The target is serine hydroxymethyltransferase from Salinisphaera hydrothermalis, or possibly one domain of it. The site is made mostly of loops, with contributions from strand and helix, and mixes charged, polar and hydrophobic side chains.

Target sequence: MPTMSQASSTQHAAAAARLVRTPPEQADRIDLRGPRRLPASTGACPIALAHAMRRLLNGRALDTLSIEDADHRFILMTPHQAADVRRTVARFADIGLDLRGDLSSRGLIIDATLIARRGFDATAARQLASVIADMLEMAGDDAIAVRARRQVRALCERFRQMQGVWVRDGS

Starting nanobody (VHH): QVQLVESGGGLVQVGGSLRLSCVVSGSLEDKSLLGWYRQAPGKRREMVADILSSGNTNYAGSVKGRFTISRDNAKKTSYLQMNNVKPEDTGVYYCRLIQRKEYWGQGTQVTVSS

This is the structural model for those sequences.
């Protein structure tokens, strides 16, 4: 049997994922913490998605800071005191967004690697950034959190590229 | 290389005022966070105030209403105006910069005397 070329491995991997669905604990969540293993390289797509998110957040008057040698991630400054960063991370976890706080900068670290692997395009990344902005601008508003949870779930359903298309976690 | 140089520390009477300056030597990026921290003897270093390049500010509760942070991006300088100072404001004040990585100044002593 002829082997598949190296150039088509990514496309074949995405197509084959239809055999195994995303694990249930990840089905309705979006991971913005990034991969736990050091990546071999950072592709252009995570960088483009990070830039799209930053552009939207800055347009909402939220400040972002660059991170040295990590253009696929950035720090989103919260409008709250540093002590509130842990509470803010917990509020995002409640709506299905997993991200890390950086208490020393009173910011949130956002890494676009895993949403890029999930198949987000720039429009979806901007939609996610808008949800994040809403959560920060209207902290403590339960109606906003309920709406945000629905928006996150809808993004998760739209971007289940690993479910039904490719075998999950063979990398 | 980026360096931070604080100045303006010294002795000040309770209820008085003092202005600290921090000059950034080297490049200051458009998106950056400048801040002031302080450390009293035997205590942990604590945030006093910080300011983003956009002008957005944040203050520790203990200094809110008495201290004002500002920055002049053209002069690459951060200022901490300390008004109505109290004995608990005594300590070493450090300038901090976050832009791609974190930088600290050497510190300047502020002593509030009664």

All structures and outcomes here are computed predictions about the interface, and none has been tested experimentally. Numbering is sequential along each chain, with no antibody scheme, and residues belong to the nanobody unless marked as the target's.

In the starting model, the first lead, CDR2 lies against target D63, M77 and R106. CDR3 touches target L65, S66, E68, D71, S104 and S105, while L33 of CDR1 meets target M77 and S105.

The first mutant is L52->F in CDR2, and predicted affinity increases. The ring rests on target D63 and M77 just as the leucine does, while framework Y37 loses its hydrogen bond to target S104 and R96 stops packing there. These contacts do not explain the gain. This mutant becomes the current lead.

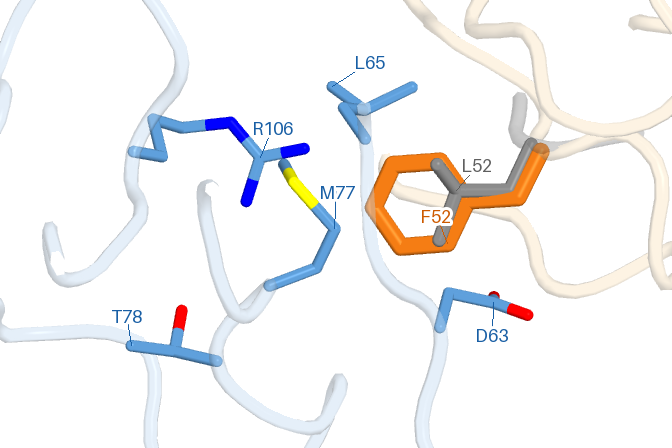
L52->F near target D63, M77 and R106, with the old side chain gray, the new one orange and target residues blue. Only one of the repeated predictions is pictured each time, with dashes for its possible hydrogen bonds; the discussion ignores those that don't recur across predictions.

With K31->Y in CDR1, predicted affinity is essentially unchanged. The lysine only grazes target R54, N58, T64 and L65, whereas the tyrosine settles against target N58, and F52 picks up target T64. The added packing brings no clear benefit, so the current lead stays.

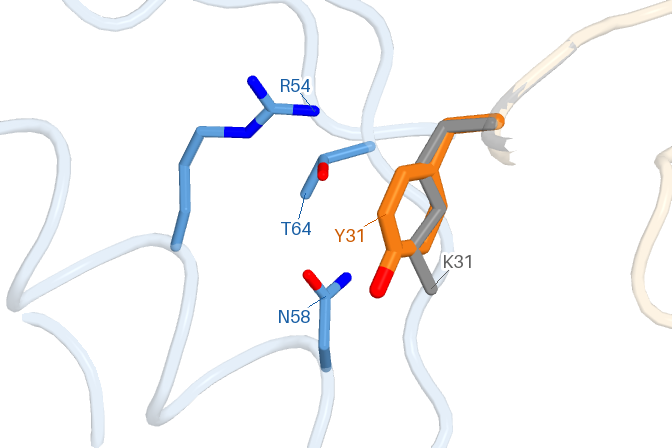
K31->Y beside target R54, N58 and T64.

The CDR3 replacement I98->T is expected to hurt. Isoleucine leans on target S105, and threonine instead meets target L65. A smaller, partly polar side chain is probably a poor partner for that leucine, and I98 is retained.

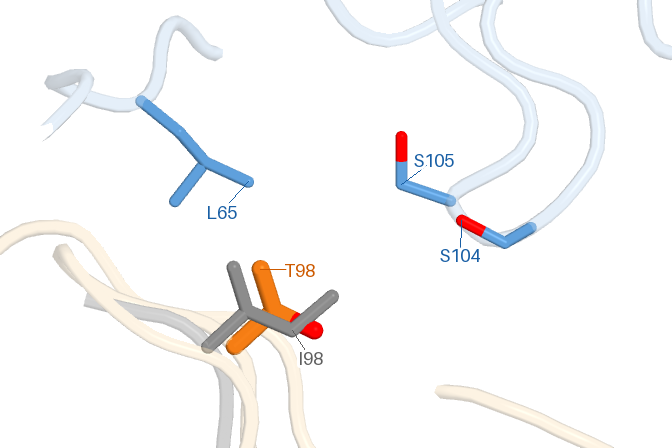
I98->T with target L65, S104 and S105.

Across CDR1 and CDR2, L33->K/F52->Y/N58->V is much less likely to bind, by the model. In the current lead, L33 brushes target L65, M77 and S105, F52 covers target D63 and M77, and the nanobody's N58 meets target H80 and R106. The mutant cannot be placed reliably and is dropped. A charge beside hydrophobic residues could be costly, but no single replacement can be blamed.

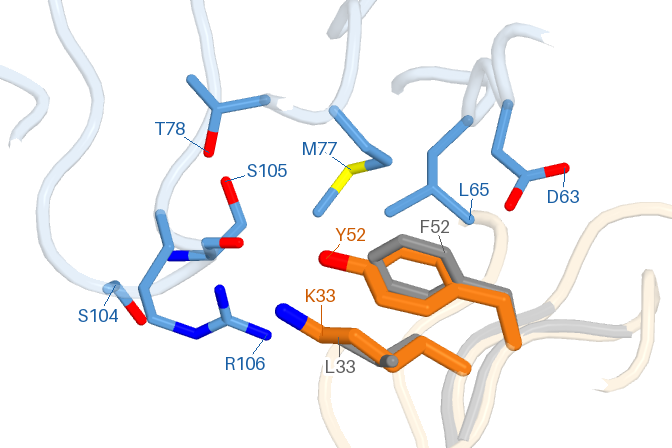
F52->Y and L33->K laid onto the earlier design's pose, near target D63, L65, M77 and S105.

For K31->I/N58->H/K101->R, which alters every CDR, the predicted effect is negative. Beforehand, K31 skims the surface, the nanobody's N58 lies on target H80 and R106, and K101 lies on target E68. Afterward the model finds no dependable binding arrangement, so the cause is unresolved. None of these replacements is kept.

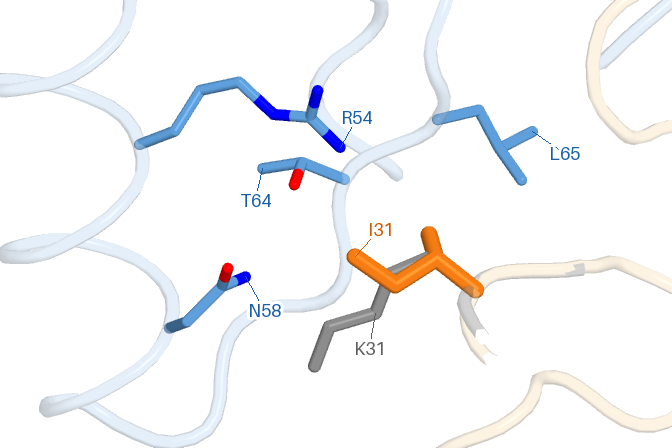
K31->I laid onto the earlier design's pose, among target R54, N58, T64 and L65.

Predicted affinity decreases sharply with L33->I/F52->L/S53->N in CDR1 and CDR2. The replacements reshape the side chains beside target M77 and enlarge S53, which has no stable contact. With the mutant's placement uncertain, there are no new contacts to explain the loss, and the current lead stands.

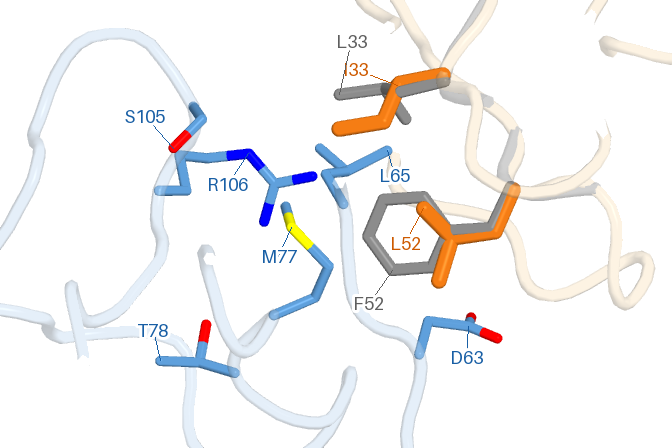
F52->L and L33->I laid onto the earlier design's pose, near target D63, L65 and M77.

I98->F in CDR3 is expected to help. The side chain leaves target S105 and spans target L65 and I75. Elsewhere, D50 gains packing against target R106, and R96 loses a hydrogen bond to the side chain of target S104. Threonine also touches target L65, so the benefit plausibly comes from a large nonpolar ring covering more of the hydrophobic patch. This is now the current lead.

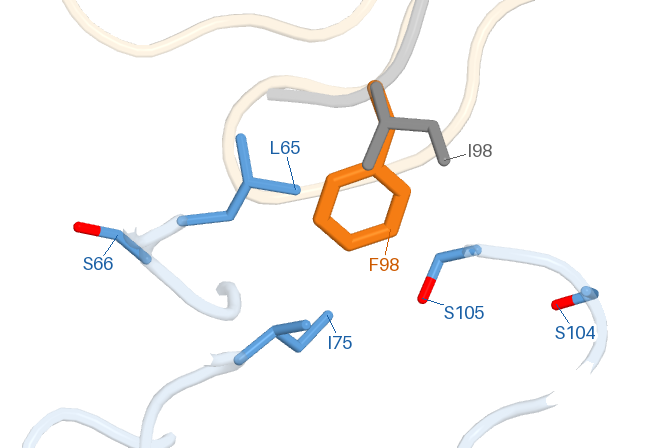
I98->F among target L65, I75 and S105.

The mutant K31->Y/F52->L/K101->R, with a replacement in each CDR, is more likely to bind, by the model. Y31 turns a glancing contact into packing against target N58 and D63. The restored L52 keeps target D63 and M77, gives up target T64 and L65, and reaches target R106. R101 adds a salt bridge to target E68, where lysine only packs. N56 also gains a hydrogen bond to target R106, while L33 and D50 lose some packing.

The salt bridge is an appealing explanation, since a guanidinium pairs well with a carboxylate and Y31 alone was neutral earlier, but its effect is not isolated. All three replacements enter the current lead.

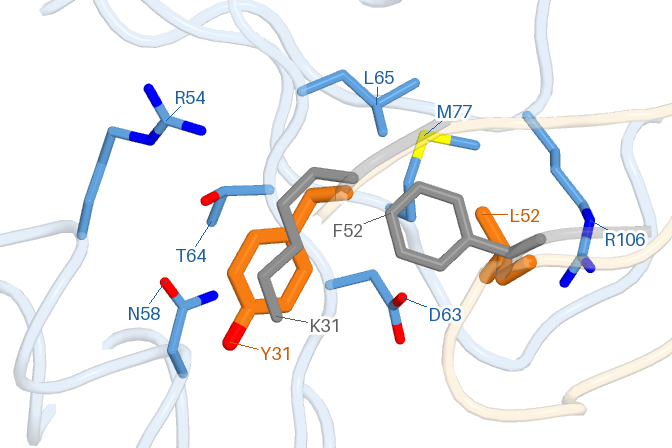
F52->L and K31->Y with target N58, D63, M77 and R106.

In CDR1, Y31->W/S32->A has a strongly negative predicted effect. Y31 sits against target N58 and D63, and S32 just reaches target L65, but the mutant has no trustworthy pose and is set aside. Either the bulkier indole or the missing serine hydroxyl could be responsible.

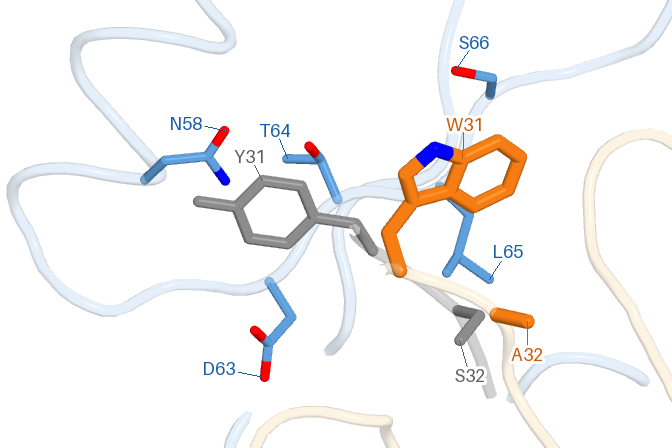
Y31->W and S32->A near target N58, D63 and L65.

S32->G on its own is expected to hurt badly. The model can no longer place the nanobody with confidence, which the serine's faint contact with target L65 hardly explains. Serine may help hold CDR1 in shape, a role that both glycine and alanine could fail to fill. S32 stays.

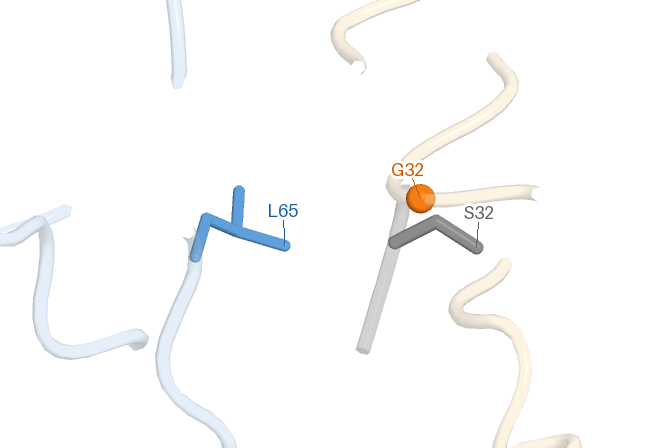
S32->G beside target L65.

With R96->Q at the base of CDR3, predicted affinity decreases steeply. Arginine donates a hydrogen bond to the backbone of target S104, while the shorter, neutral glutamine finds no lasting partner. The nanobody shifts, taking Y31 off target N58 and D63, and L52 off target R106. This suggests that R96, which is retained, helps orient the whole binder.

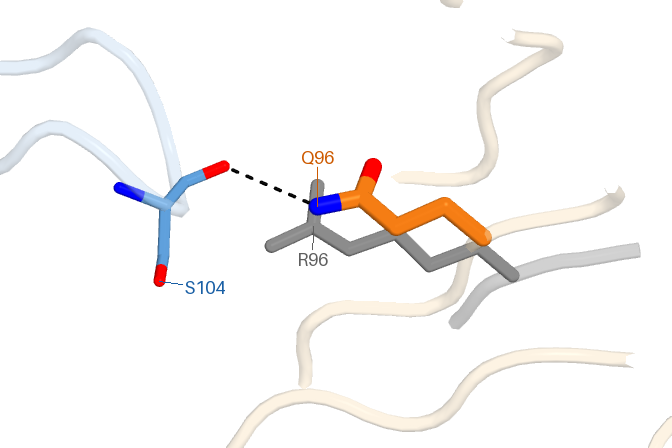
R96->Q beside target S104.

For L34->M/E102->D, in CDR1 and CDR3, the predicted effect is positive. Neither position touches the target steadily before or after, although S53 gains a backbone hydrogen bond to target D63. The effect may be indirect, through the way the loops sit, and cannot be assigned to either replacement. Both pass into the current lead.

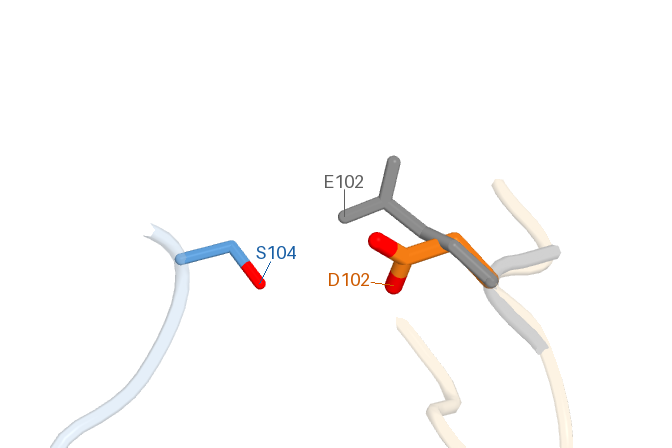
E102->D with target S104.

Combining CDR2 and CDR3 replacements, N56->W/R100->F is less likely to bind, by the model. Tryptophan trades the asparagine's hydrogen bonds to target R106 for packing against target P79 and H80. F100 preserves the packing and main-chain hydrogen bonds with target S66 and E68, but removes a positive charge beside an acidic loop. The lost bonds are the more visible cost, though either change could matter, and neither is kept.

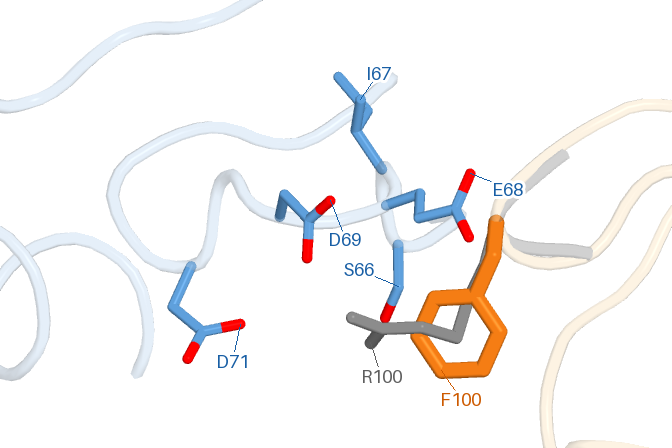
R100->F along target S66, E68, D69 and D71.

Predicted affinity decreases with S53->K in CDR2. Lysine might seem a natural partner for target D63, yet it makes only marginal contact, and the backbone hydrogen bond seen with serine disappears. A small residue probably lets this turn approach more closely, and the current lead keeps its serine.

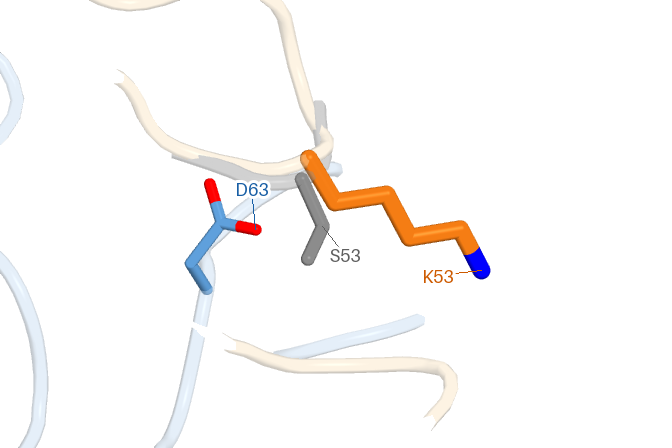
S53->K beside target D63.

Y31->S/F98->Q, in CDR1 and CDR3, is expected to hurt considerably. Serine loses the packing against target N58 and D63 and merely grazes target T64 and L65. Glutamine keeps target L65 but loses target I75. Backbone hydrogen bonds also vanish between S53 and S54 and target D63, and between R100 and target S66. The rings may together help seat the neighboring backbone, though their shares cannot be separated, and both stay.

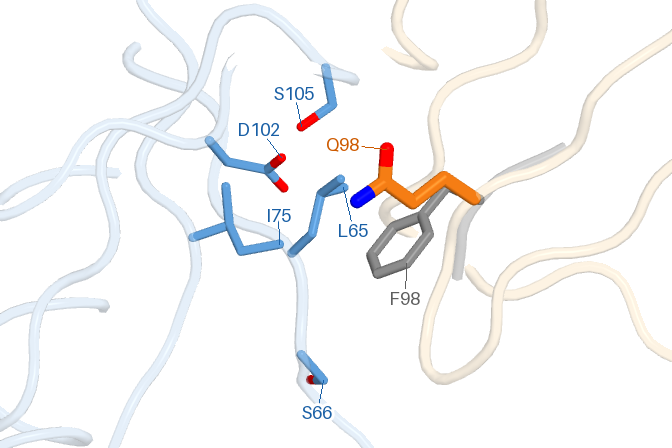
F98->Q among target L65, S66, I75 and S105.

The CDR3 mutant D102->Q is far less likely to bind, by the model. The aspartate has no persistent target contact, yet replacing it leaves no reliable pose, so the contacts offer no explanation. A short acidic side chain may support the conformation of CDR3, and D102 remains.

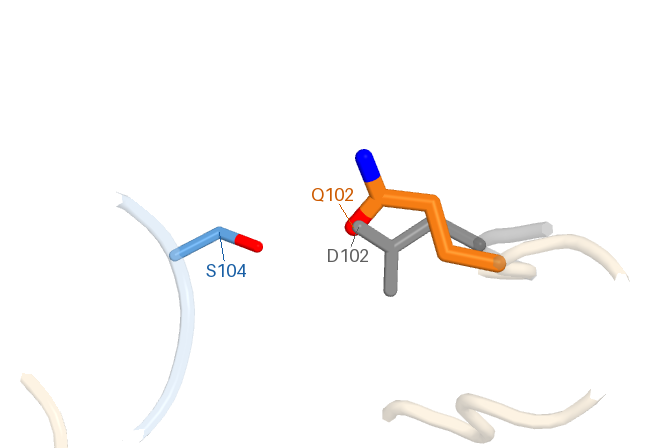
D102->Q laid onto the earlier design's pose, with target S104.

The best design overall carries K31->Y/L34->M/I98->F/K101->R/E102->D, with position 52 back at leucine. By the model it is far more likely to bind than the start, and its interface is confidently predicted.

Final sequence: QVQLVESGGGLVQVGGSLRLSCVVSGSLEDYSLMGWYRQAPGKRREMVADILSSGNTNYAGSVKGRFTISRDNAKKTSYLQMNNVKPEDTGVYYCRLFQRRDYWGQGTQVTVSS

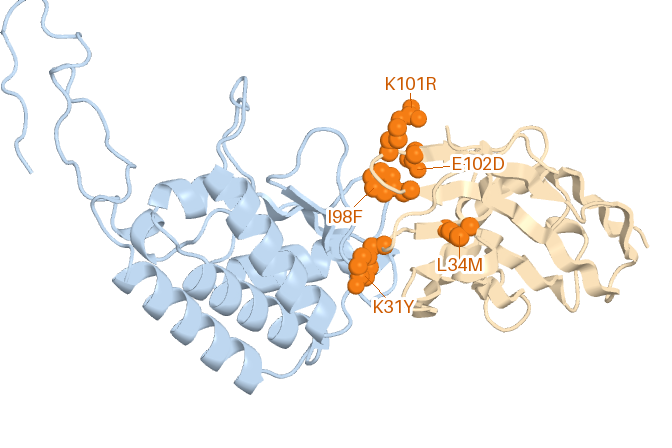
The final complex, with the target pale blue, the nanobody pale orange and side chains that differ from the start as orange spheres.

Against this target, the predictions favor a large hydrophobic ring at position 98, covering target L65 and I75, and arginine at 96, reaching the backbone of target S104. The favored design also pairs the main chain at 100 with target S66 and E68, sets R101 against target E68, and lays Y31 on target N58 and D63. In CDR2, small serines at 53 and 54 bond to target D63, D50 and N56 give target R106 polar partners, and leucine or phenylalanine at 52 covers target M77 alongside L33. S32 and the M34/D102 pair are favored despite little or no direct contact.

The predictions argue against polar side chains at 98, lysine at 53, glycine at 32, and glutamine at 96 or 102. On the weaker evidence of combined replacements, they also discourage a positive charge at 33 and tryptophan at 31 or 56.